The target is a response regulator from Sphingomonas, possibly just one domain of the full protein. The site is a largely hydrophobic stretch of helix near its N-terminus, together with neighbouring loops and the beginning of a later helix.

Target sequence: MPHVLIIEDMFLFRQYLSDIATLAGAGSVALASTQDDAVASARGKAPDLILSDLKLSQGSGLAAIDAILADHGEIPVIIITGYPERCDRYVEQGRMLTKPVSPDVLLHTIRAAFASRNAAAPTMGTLGGIFGVQPVGGVQHANG

The binder is a 112-residue nanobody, with this starting sequence: EVQLVESGGGLVQAGGSLRLSCVASGIDLDGDMLAWYRQPPGNERDWVATILFSYTRYADSVKGRFTVSRDNAKNTLYLQMNSLEPEDTATYYCWDYFDDIWGQGTLVTVSS

Folding the sequences together gives this model.
Amino acid sequence: MPHVLIIEDMFLFRQYLSDIATLAGAGSVALASTQDDAVASARGKAPDLILSDLKLSQGSGLAAIDAILADHGEIPVIIITGYPERCDRYVEQGRMLTKPVSPDVLLHTIRAAFASRNAAAPTMGTLGGIFGVQPVGGVQHANG
Amino acid sequence: EVQLVESGGGLVQAGGSLRLSCVASGIDLDGDMLAWYRQPPGNERDWVATILFSYTRYADSVKGRFTVSRDNAKNTLYLQMNSLEPEDTATYYCWDYFDDIWGQGTLVTVSS
Repeated sequence: MPHVLIIEDMFLFRQYLSDIATLAGAGSVALASTQDDAVASARGKAPDLILSDLKLSQGSGLAAIDAILADHGEIPVIIITGYPERCDRYVEQGRMLTKPVSPDVLLHTIRAAFASRNAAAPTMGTLGGIFGVQPVGGVQHANG
Repeated sequence: EVQLVESGGGLVQAGGSLRLSCVASGIDLDGDMLAWYRQPPGNERDWVATILFSYTRYADSVKGRFTVSRDNAKNTLYLQMNSLEPEDTATYYCWDYFDDIWGQGTLVTVSS
């Protein structure tokens, strides 16, 4: 089950991200409100996904991510920010969400990140199986 | 120019109910993260409930008794408080998270 690290300094928004990550299927969630706490958390348990704000009251979300990736290699990252024009590295990957983000959009984005990690994991031991595997359940409207 | 105004507080006996209102002017509450806080006498403000779109969350001490909701047409945030206990006595404030704006508060007193 995925371990999700949330890097967000605002209490209410941090709770929101944690709840939606859990709903999306996270096995565990770590919360960090500062750059240093985020890096320390990742050293204790490597995350499978990072949800991060760009700016923190104490430090930088981007600096925390850079340090974590240097230590742990590639980890999927979703940036959630009020200032999207300041992070070009993640814009083209479709991994940036602008605050406020609705539960449905956030849930879909996190689930997509989990799905891409799972597909990569089988590639290490199994060539991708059926390309275009149809989603179990087909088209659904996320409950709101 | 942006204002949040709470109302609906008062004196109520334990076990009773109240509905608090928070009317906004100068902003549109739709799509905003909003919260209720309360400040018991002699204490700091404590978080009570949050609403953002369909997402709601409650402090453990009020879960099952309080319900947060909003009416976007009236630009109003509500807190329905049921099964009130003396420990619920506090001044209740609404807060707009993204604009960082507080209302003036409305006093709720729960008598035993």

All structures and binding outcomes here are computed, not measured. Residues are numbered sequentially along each chain, without an antibody numbering scheme. Every change is in the binder, and each variant is compared with the template, the best design up to that point.

Problem. Binder Ala35 in CDR1 grazes target Leu12, and Ser54 in CDR2 grazes target Pro103. What does A35M+S54N do?

Solution. It underperforms by a wide margin in silico. Met35 packs against Leu12, while Asn54 stays marginal. Binder Met33, Arg57 and Trp95 lose contact with target Tyr16, Asp19 and Leu12, respectively. The longer methionine may crowd its neighbours, though neither change is tested alone.

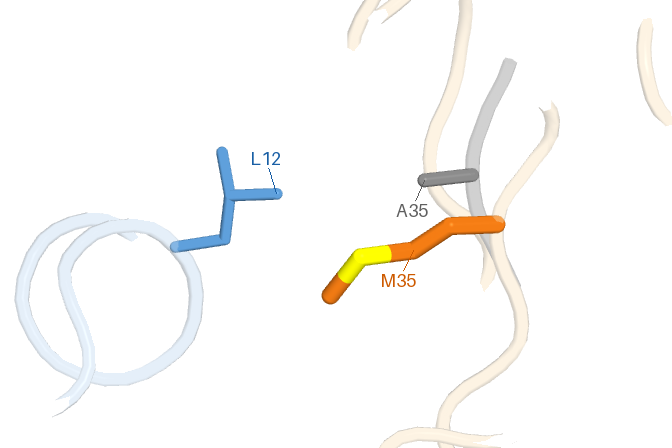
A35M beside target Leu12, with the old side chain gray, the new one orange and the target blue. In every panel, a dashed line is a polar contact in that particular model; only those that persist from model to model count as bonds in the text.

Problem. Binder Tyr55 in CDR2 lies against target Tyr16 and Asp19, hydrogen bonding to the latter, and Phe98 in CDR3 rests on target Lys99 and Pro100. How does Y55N+F98K fare?

Solution. The variant severely underperforms in silico, and no reliable binding pose emerges. Plausibly, asparagine is too short to replace the tyrosine, or the new lysine is repelled by target Lys99.

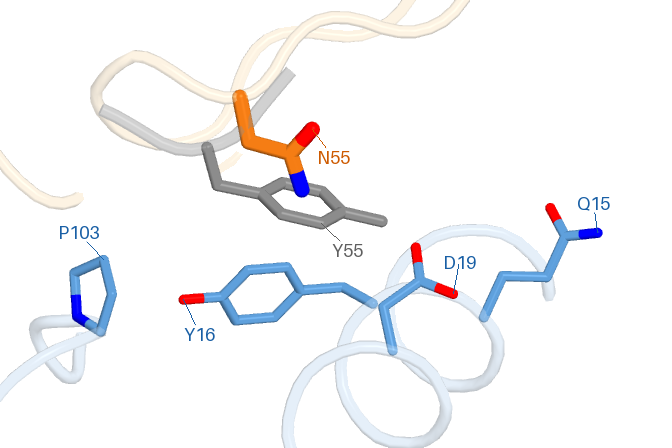
Y55N with target Gln15, Tyr16, Asp19 and Pro103.

Problem. Binder Gly31 in CDR1 brushes target Pro100. Arg57 in CDR2 contacts target Gln15 and forms a salt bridge with Asp19. What follows from G31K+R57I?

Solution. This pair greatly underperforms in silico, and its placement on the target is uncertain. Isoleucine cannot form a salt bridge, and lysine adds bulk and charge, but either change could be responsible.

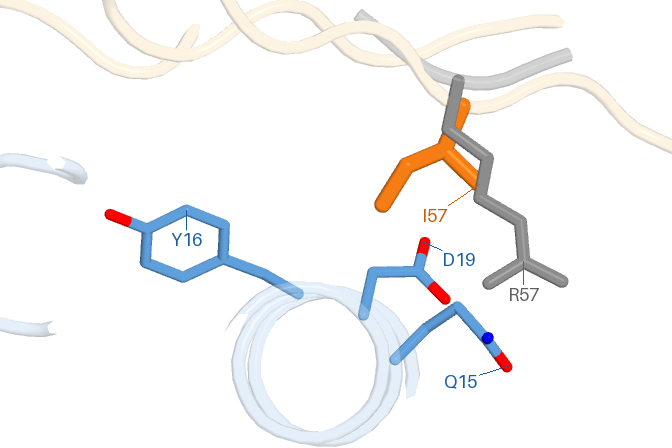
R57I with target Gln15, Tyr16 and Asp19.

Problem. Binder Leu52 in CDR2 packs against target Tyr16. What happens with L52Y?

Solution. It outperforms the template in silico and takes its place. Tyr52 keeps the Tyr16 contact, reaches target Phe13, Pro100 and Val101, and hydrogen bonds to the Val101 backbone. The ring probably helps by spanning the gap between helix and loop, with its hydroxyl available as a polar anchor.

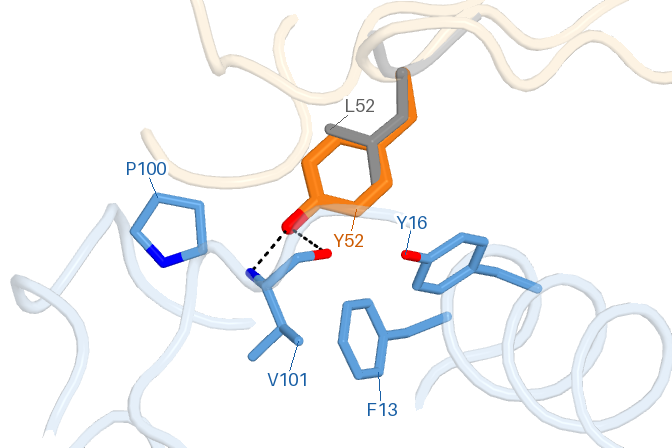
L52Y with target Phe13, Tyr16, Pro100 and Val101, the old binder overlaid on the new pose.

Problem. Binder Phe53 in CDR2 now covers target Pro100 through Pro103, while Tyr55 engages Tyr16 and Asp19. How does F53Y+Y55V compare?

Solution. In silico it underperforms badly, yielding no dependable pose. Valine has neither the ring nor the hydroxyl of Tyr55, a possible cause, although the added hydroxyl at position 53 may also matter.

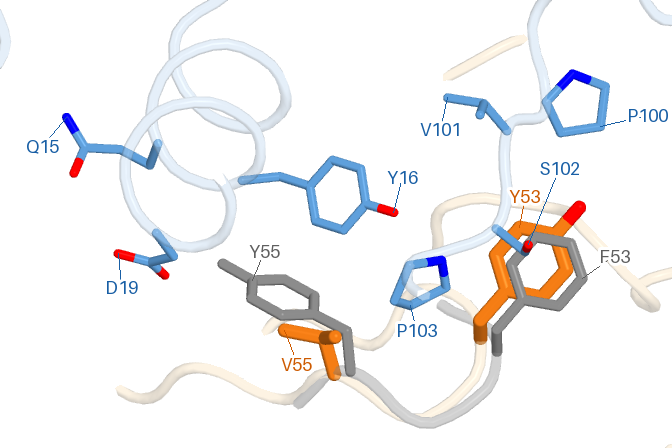
F53Y+Y55V with target Gln15, Tyr16, Asp19 and Pro100 through Pro103.

Problem. Binder Asp32 in CDR1 makes no lasting contact with the target. What is the effect of D32S?

Solution. The variant roughly matches the template in silico and is not kept. Ser32 also stays clear of the target, which likely explains why the charge matters little.

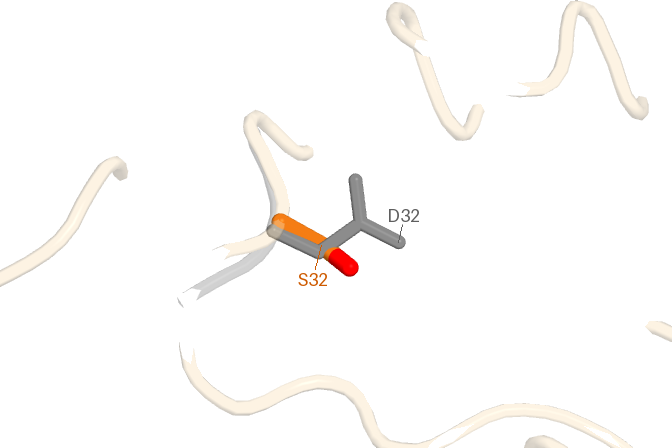
D32S, with no target residue near enough to draw.

Problem. Binder Gly31 skims target Pro100, and Asp100 in the binder's CDR3 has no stable contact. What comes of G31L+D100R?

Solution. Together they outperform the template in silico, and both are carried forward. Binder Arg100 packs against target Met10, Leu31 only brushes Pro100, and binder Ala35 settles onto target Leu12. Extra nonpolar contact, including from arginine's long stem, may help, but the credit cannot be divided.

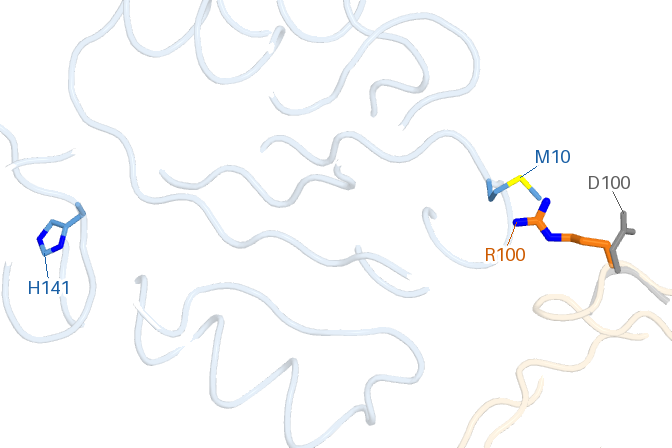
D100R with target Met10 and His141.

Problem. Binder Phe53 lies along target Pro100 through Pro103, and Ser54 just reaches Pro103. Where does F53N+S54H stand?

Solution. It underperforms heavily in silico. His54 contacts Pro103 and hydrogen bonds to target Asp104, but Asn53 retains only Pro103. Binder Ala35 also loses target Leu12, and Tyr52 loses Phe13. The new bond apparently cannot repay the lost hydrophobic packing.

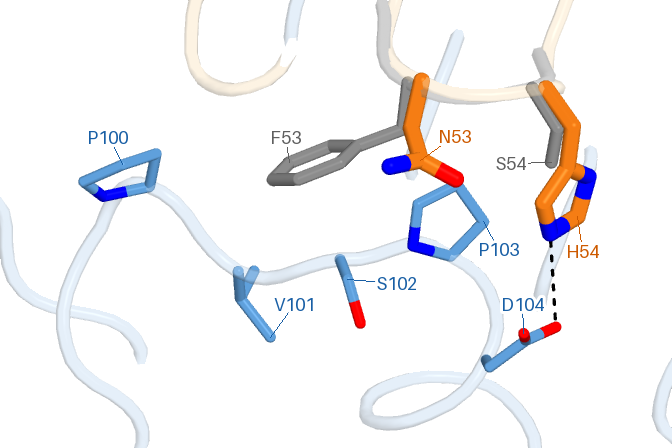
F53N+S54H with target Pro100 through Asp104.

Problem. Binder Tyr52 links target Phe13 and Tyr16 to Pro100 and Val101, and Phe53 covers Pro100 through Pro103. How does Y52V+F53Y perform?

Solution. The result is a large underperformance in silico. Tyr53 preserves the phenylalanine's contacts, whereas Val52 touches only Tyr16 and loses the backbone hydrogen bond. That points toward position 52, without clearing Tyr53.

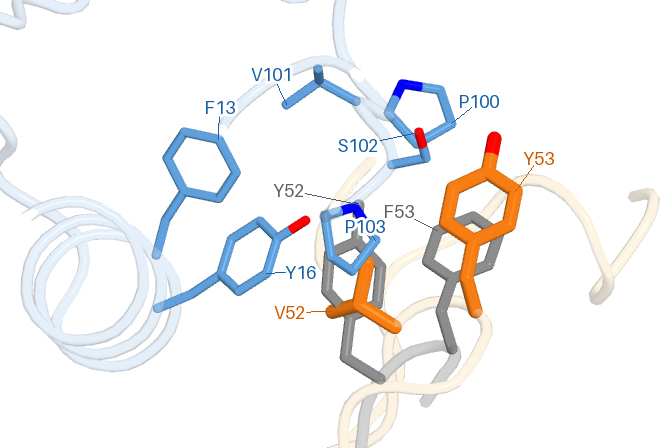
Y52V+F53Y with target Phe13, Tyr16 and Pro100 through Pro103.

Problem. Binder Met33 in CDR1 nestles against target Leu12, Phe13 and Tyr16, and Phe53 spans Pro100 through Pro103. What does M33W+F53L bring?

Solution. The variant markedly underperforms in silico. Trp33 loses Leu12, and Leu53 keeps only Ser102 and Pro103. Binder Arg57 gains a hydrogen bond to target Gln15, but binder Ala35, Trp47 and Tyr52 lose Leu12, Gln15 and Phe13, respectively. Both changes are hydrophobic, so shape is the likely trouble: tryptophan may be too bulky, or leucine too small.

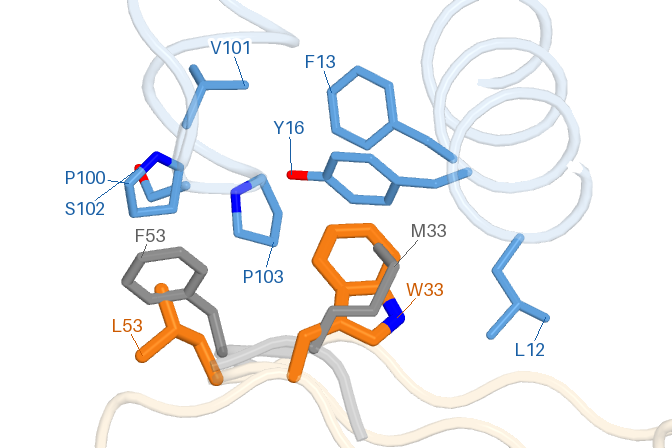
M33W+F53L with target Leu12, Phe13, Tyr16 and Pro100 through Pro103.

Problem. Binder Phe53 rests on target Pro100 through Pro103, and Arg57 contacts Gln15 and pairs with Asp19. What happens with F53V+R57T?

Solution. In silico, this combination underperforms sharply. Val53 reaches only Pro103, while Thr57 hardly meets Gln15 or Asp19. Lost packing, the lost salt bridge or both could be the cause.

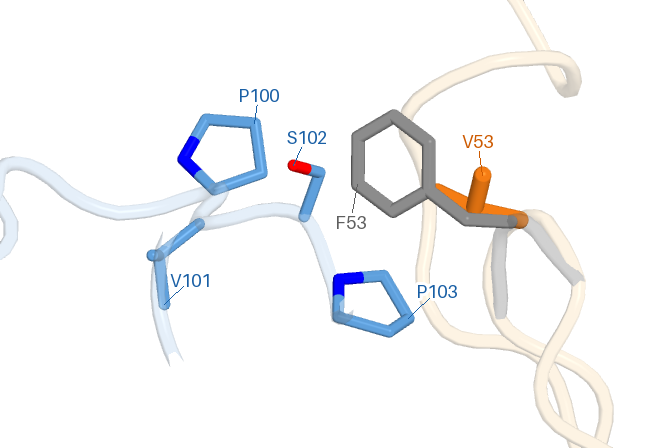
F53V with target Pro100 through Pro103.

Problem. What does R57T do by itself, at the binder position that contacts target Gln15 and forms the salt bridge to Asp19?

Solution. It runs about level with the template in silico, so Arg57 stays. Thr57 makes only glancing contact with either residue. The salt bridge appears dispensable, perhaps because water competes for the charges. This implicates F53V in the previous loss, and suggests that G31K+R57I suffers from something beyond the missing bridge.

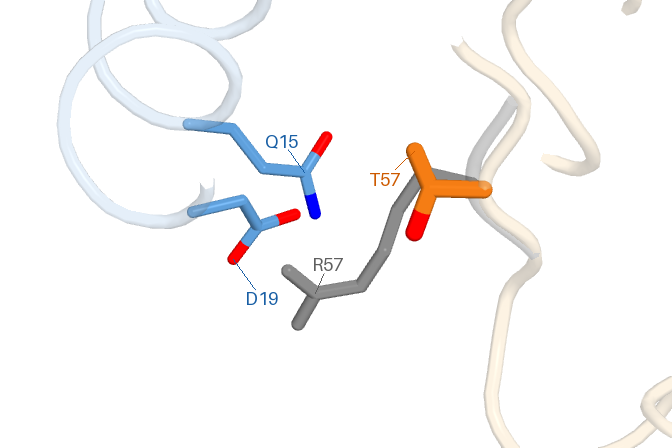
R57T with target Gln15 and Asp19, the old binder overlaid on the new pose.

Problem. In CDR3, binder Tyr97 packs against target Met10 and Phe13 and hydrogen bonds to Lys99, while Phe98 lies on target Lys99 and Pro100. How does Y97E+F98P fare?

Solution. The pair outperforms in silico, giving a new template. Glu97 contacts Met10 and Leu12 and hydrogen bonds to the backbone of Leu12 and Phe13. Pro98 makes no persistent contact, and binder Trp47 loses Leu12. The first turn of a helix has unpaired backbone NH groups, which the carboxylate probably caps. Proline may stiffen the binder's loop, but neither contribution is isolated.

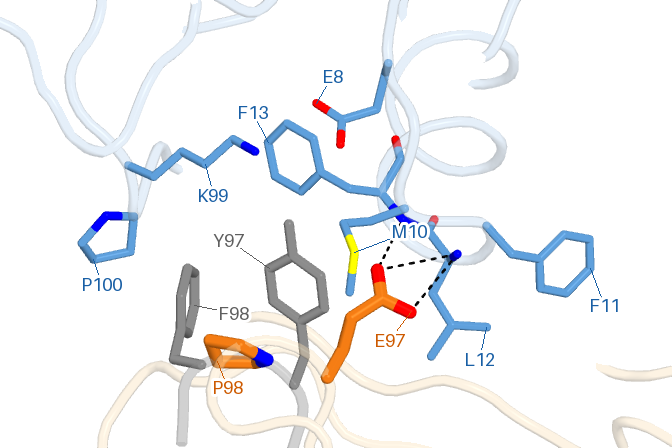
Y97E+F98P with target Glu8, Met10 through Phe13, Lys99 and Pro100.

Problem. Binder Asp99 in CDR3 has no regular contact with the target. What does D99N do?

Solution. It ties approximately with the template in silico and is set aside. Asn99 also stays off the target. Binder Trp95 loses target Leu12, and Glu97 loses its bond to that residue's backbone, apparently at little cost.

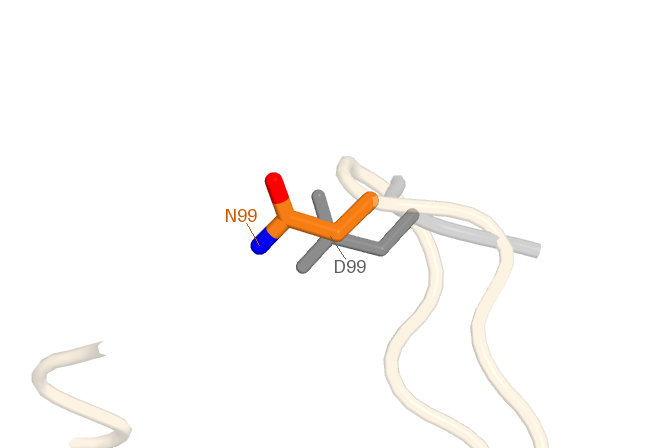
D99N, with no target residue close enough to show.

Problem. Binder Tyr52 contacts target Phe13, Tyr16 and Pro100 and bonds to the Val101 backbone, while binder Arg100 lies against target Met10. What follows from Y52G+R100K?

Solution. The variant underperforms by a long way in silico. Lys100 still contacts Met10, but Gly52 holds nothing. Binder Phe53 leaves target Ser102 and Pro103 for Phe13 and Tyr16, and binder Thr50 meets Leu12. Phe53 seems to slide into the space the tyrosine vacates, making Y52G the likelier cause.

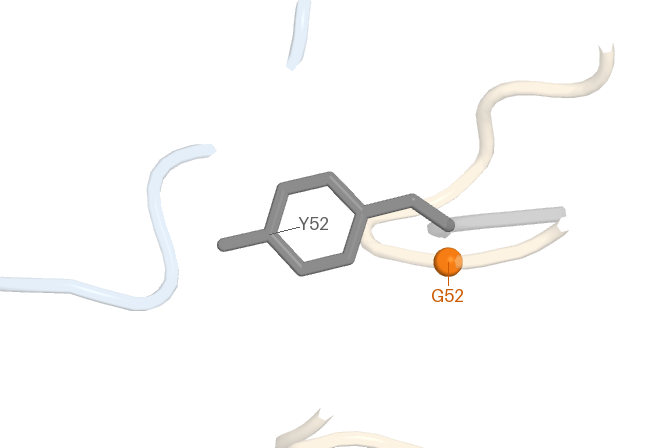
Y52G, with the old binder overlaid on the new pose and no target residue near enough to draw.

Problem. Binder Arg100 packs against target Met10. How does R100I compare?

Solution. Performance in silico is about unchanged, and the template stands. Ile100 only grazes Met10. Binder Glu97 gains a hydrogen bond to the backbone of target Phe11, while Arg57 loses its packing on Gln15. Neither a positive charge nor close packing at position 100 seems essential in this template.

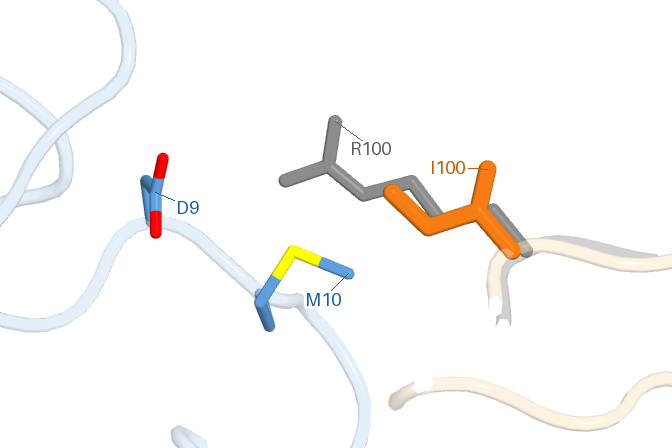
R100I with target Asp9 and Met10.

Problem. Neither binder Thr56 in CDR2 nor Asp99 in CDR3 holds a contact with the target. What comes of T56I+D99N?

Solution. The variant is on a par with the template in silico and is not adopted. Both new residues remain off the interface, which probably explains the result. Binder Trp47 regains target Leu12, while Trp95 and Glu97 lose the same interactions as with D99N alone.

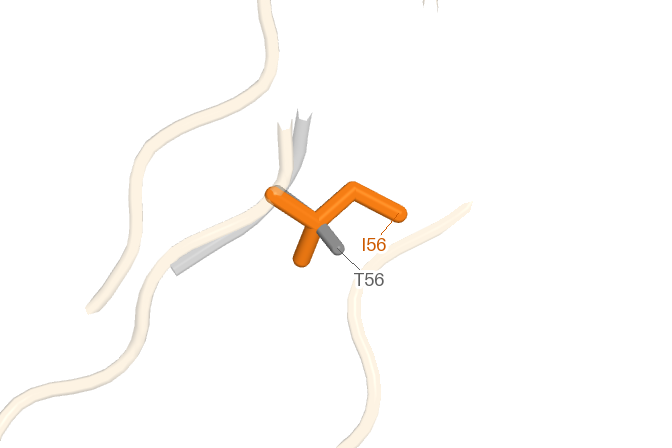
T56I, with no target residue within drawing range.

The best design overall carries G31L+L52Y+Y97E+F98P+D100R. It far outperforms the starting nanobody in silico, and its interface is predicted with confidence.

Final sequence: EVQLVESGGGLVQAGGSLRLSCVASGIDLDLDMLAWYRQPPGNERDWVATIYFSYTRYADSVKGRFTVSRDNAKNTLYLQMNSLEPEDTATYYCWDEPDRIWGQGTLVTVSS

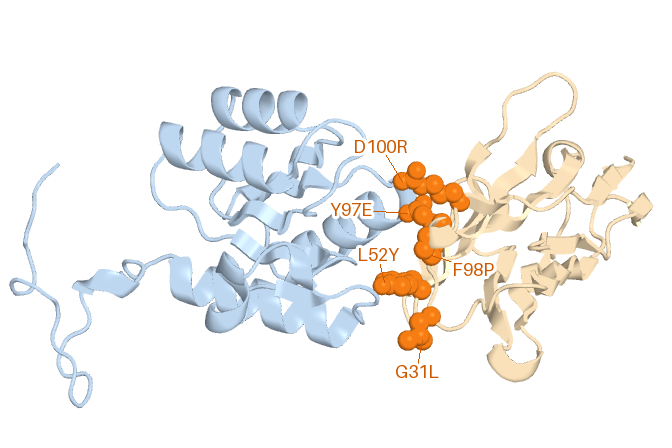
The final complex, with the target pale blue, the binder pale orange and the changed side chains as orange spheres.

The predictions favor a binder that joins the target's Phe11 to Asp19 helix with its Pro100 to Pro103 stretch. Binder position 52 does best with tyrosine, which touches both and bonds to the Val101 backbone, and position 53 with phenylalanine, which covers that stretch. They also favor glutamate at 97, bonded to the start of the helix, tested only together with proline at 98.

Around these, the model favors keeping flexible Met33 against target Leu12, Phe13 and Tyr16, small Ala35 beside Leu12, and Tyr55 against Tyr16 and Asp19, although these positions are only ever changed alongside others. Binder Trp47, Trp95 and Leu31 add packing on target Phe11, Leu12 and Pro100, respectively. Positions 32, 56, 57, 99 and 100 tolerate some substitution, even at the cost of the Asp19 salt bridge. For predicted binding, avoid shrinking the aromatic residues at 52, 53 and 55, and be wary of added bulk at 33 and 35.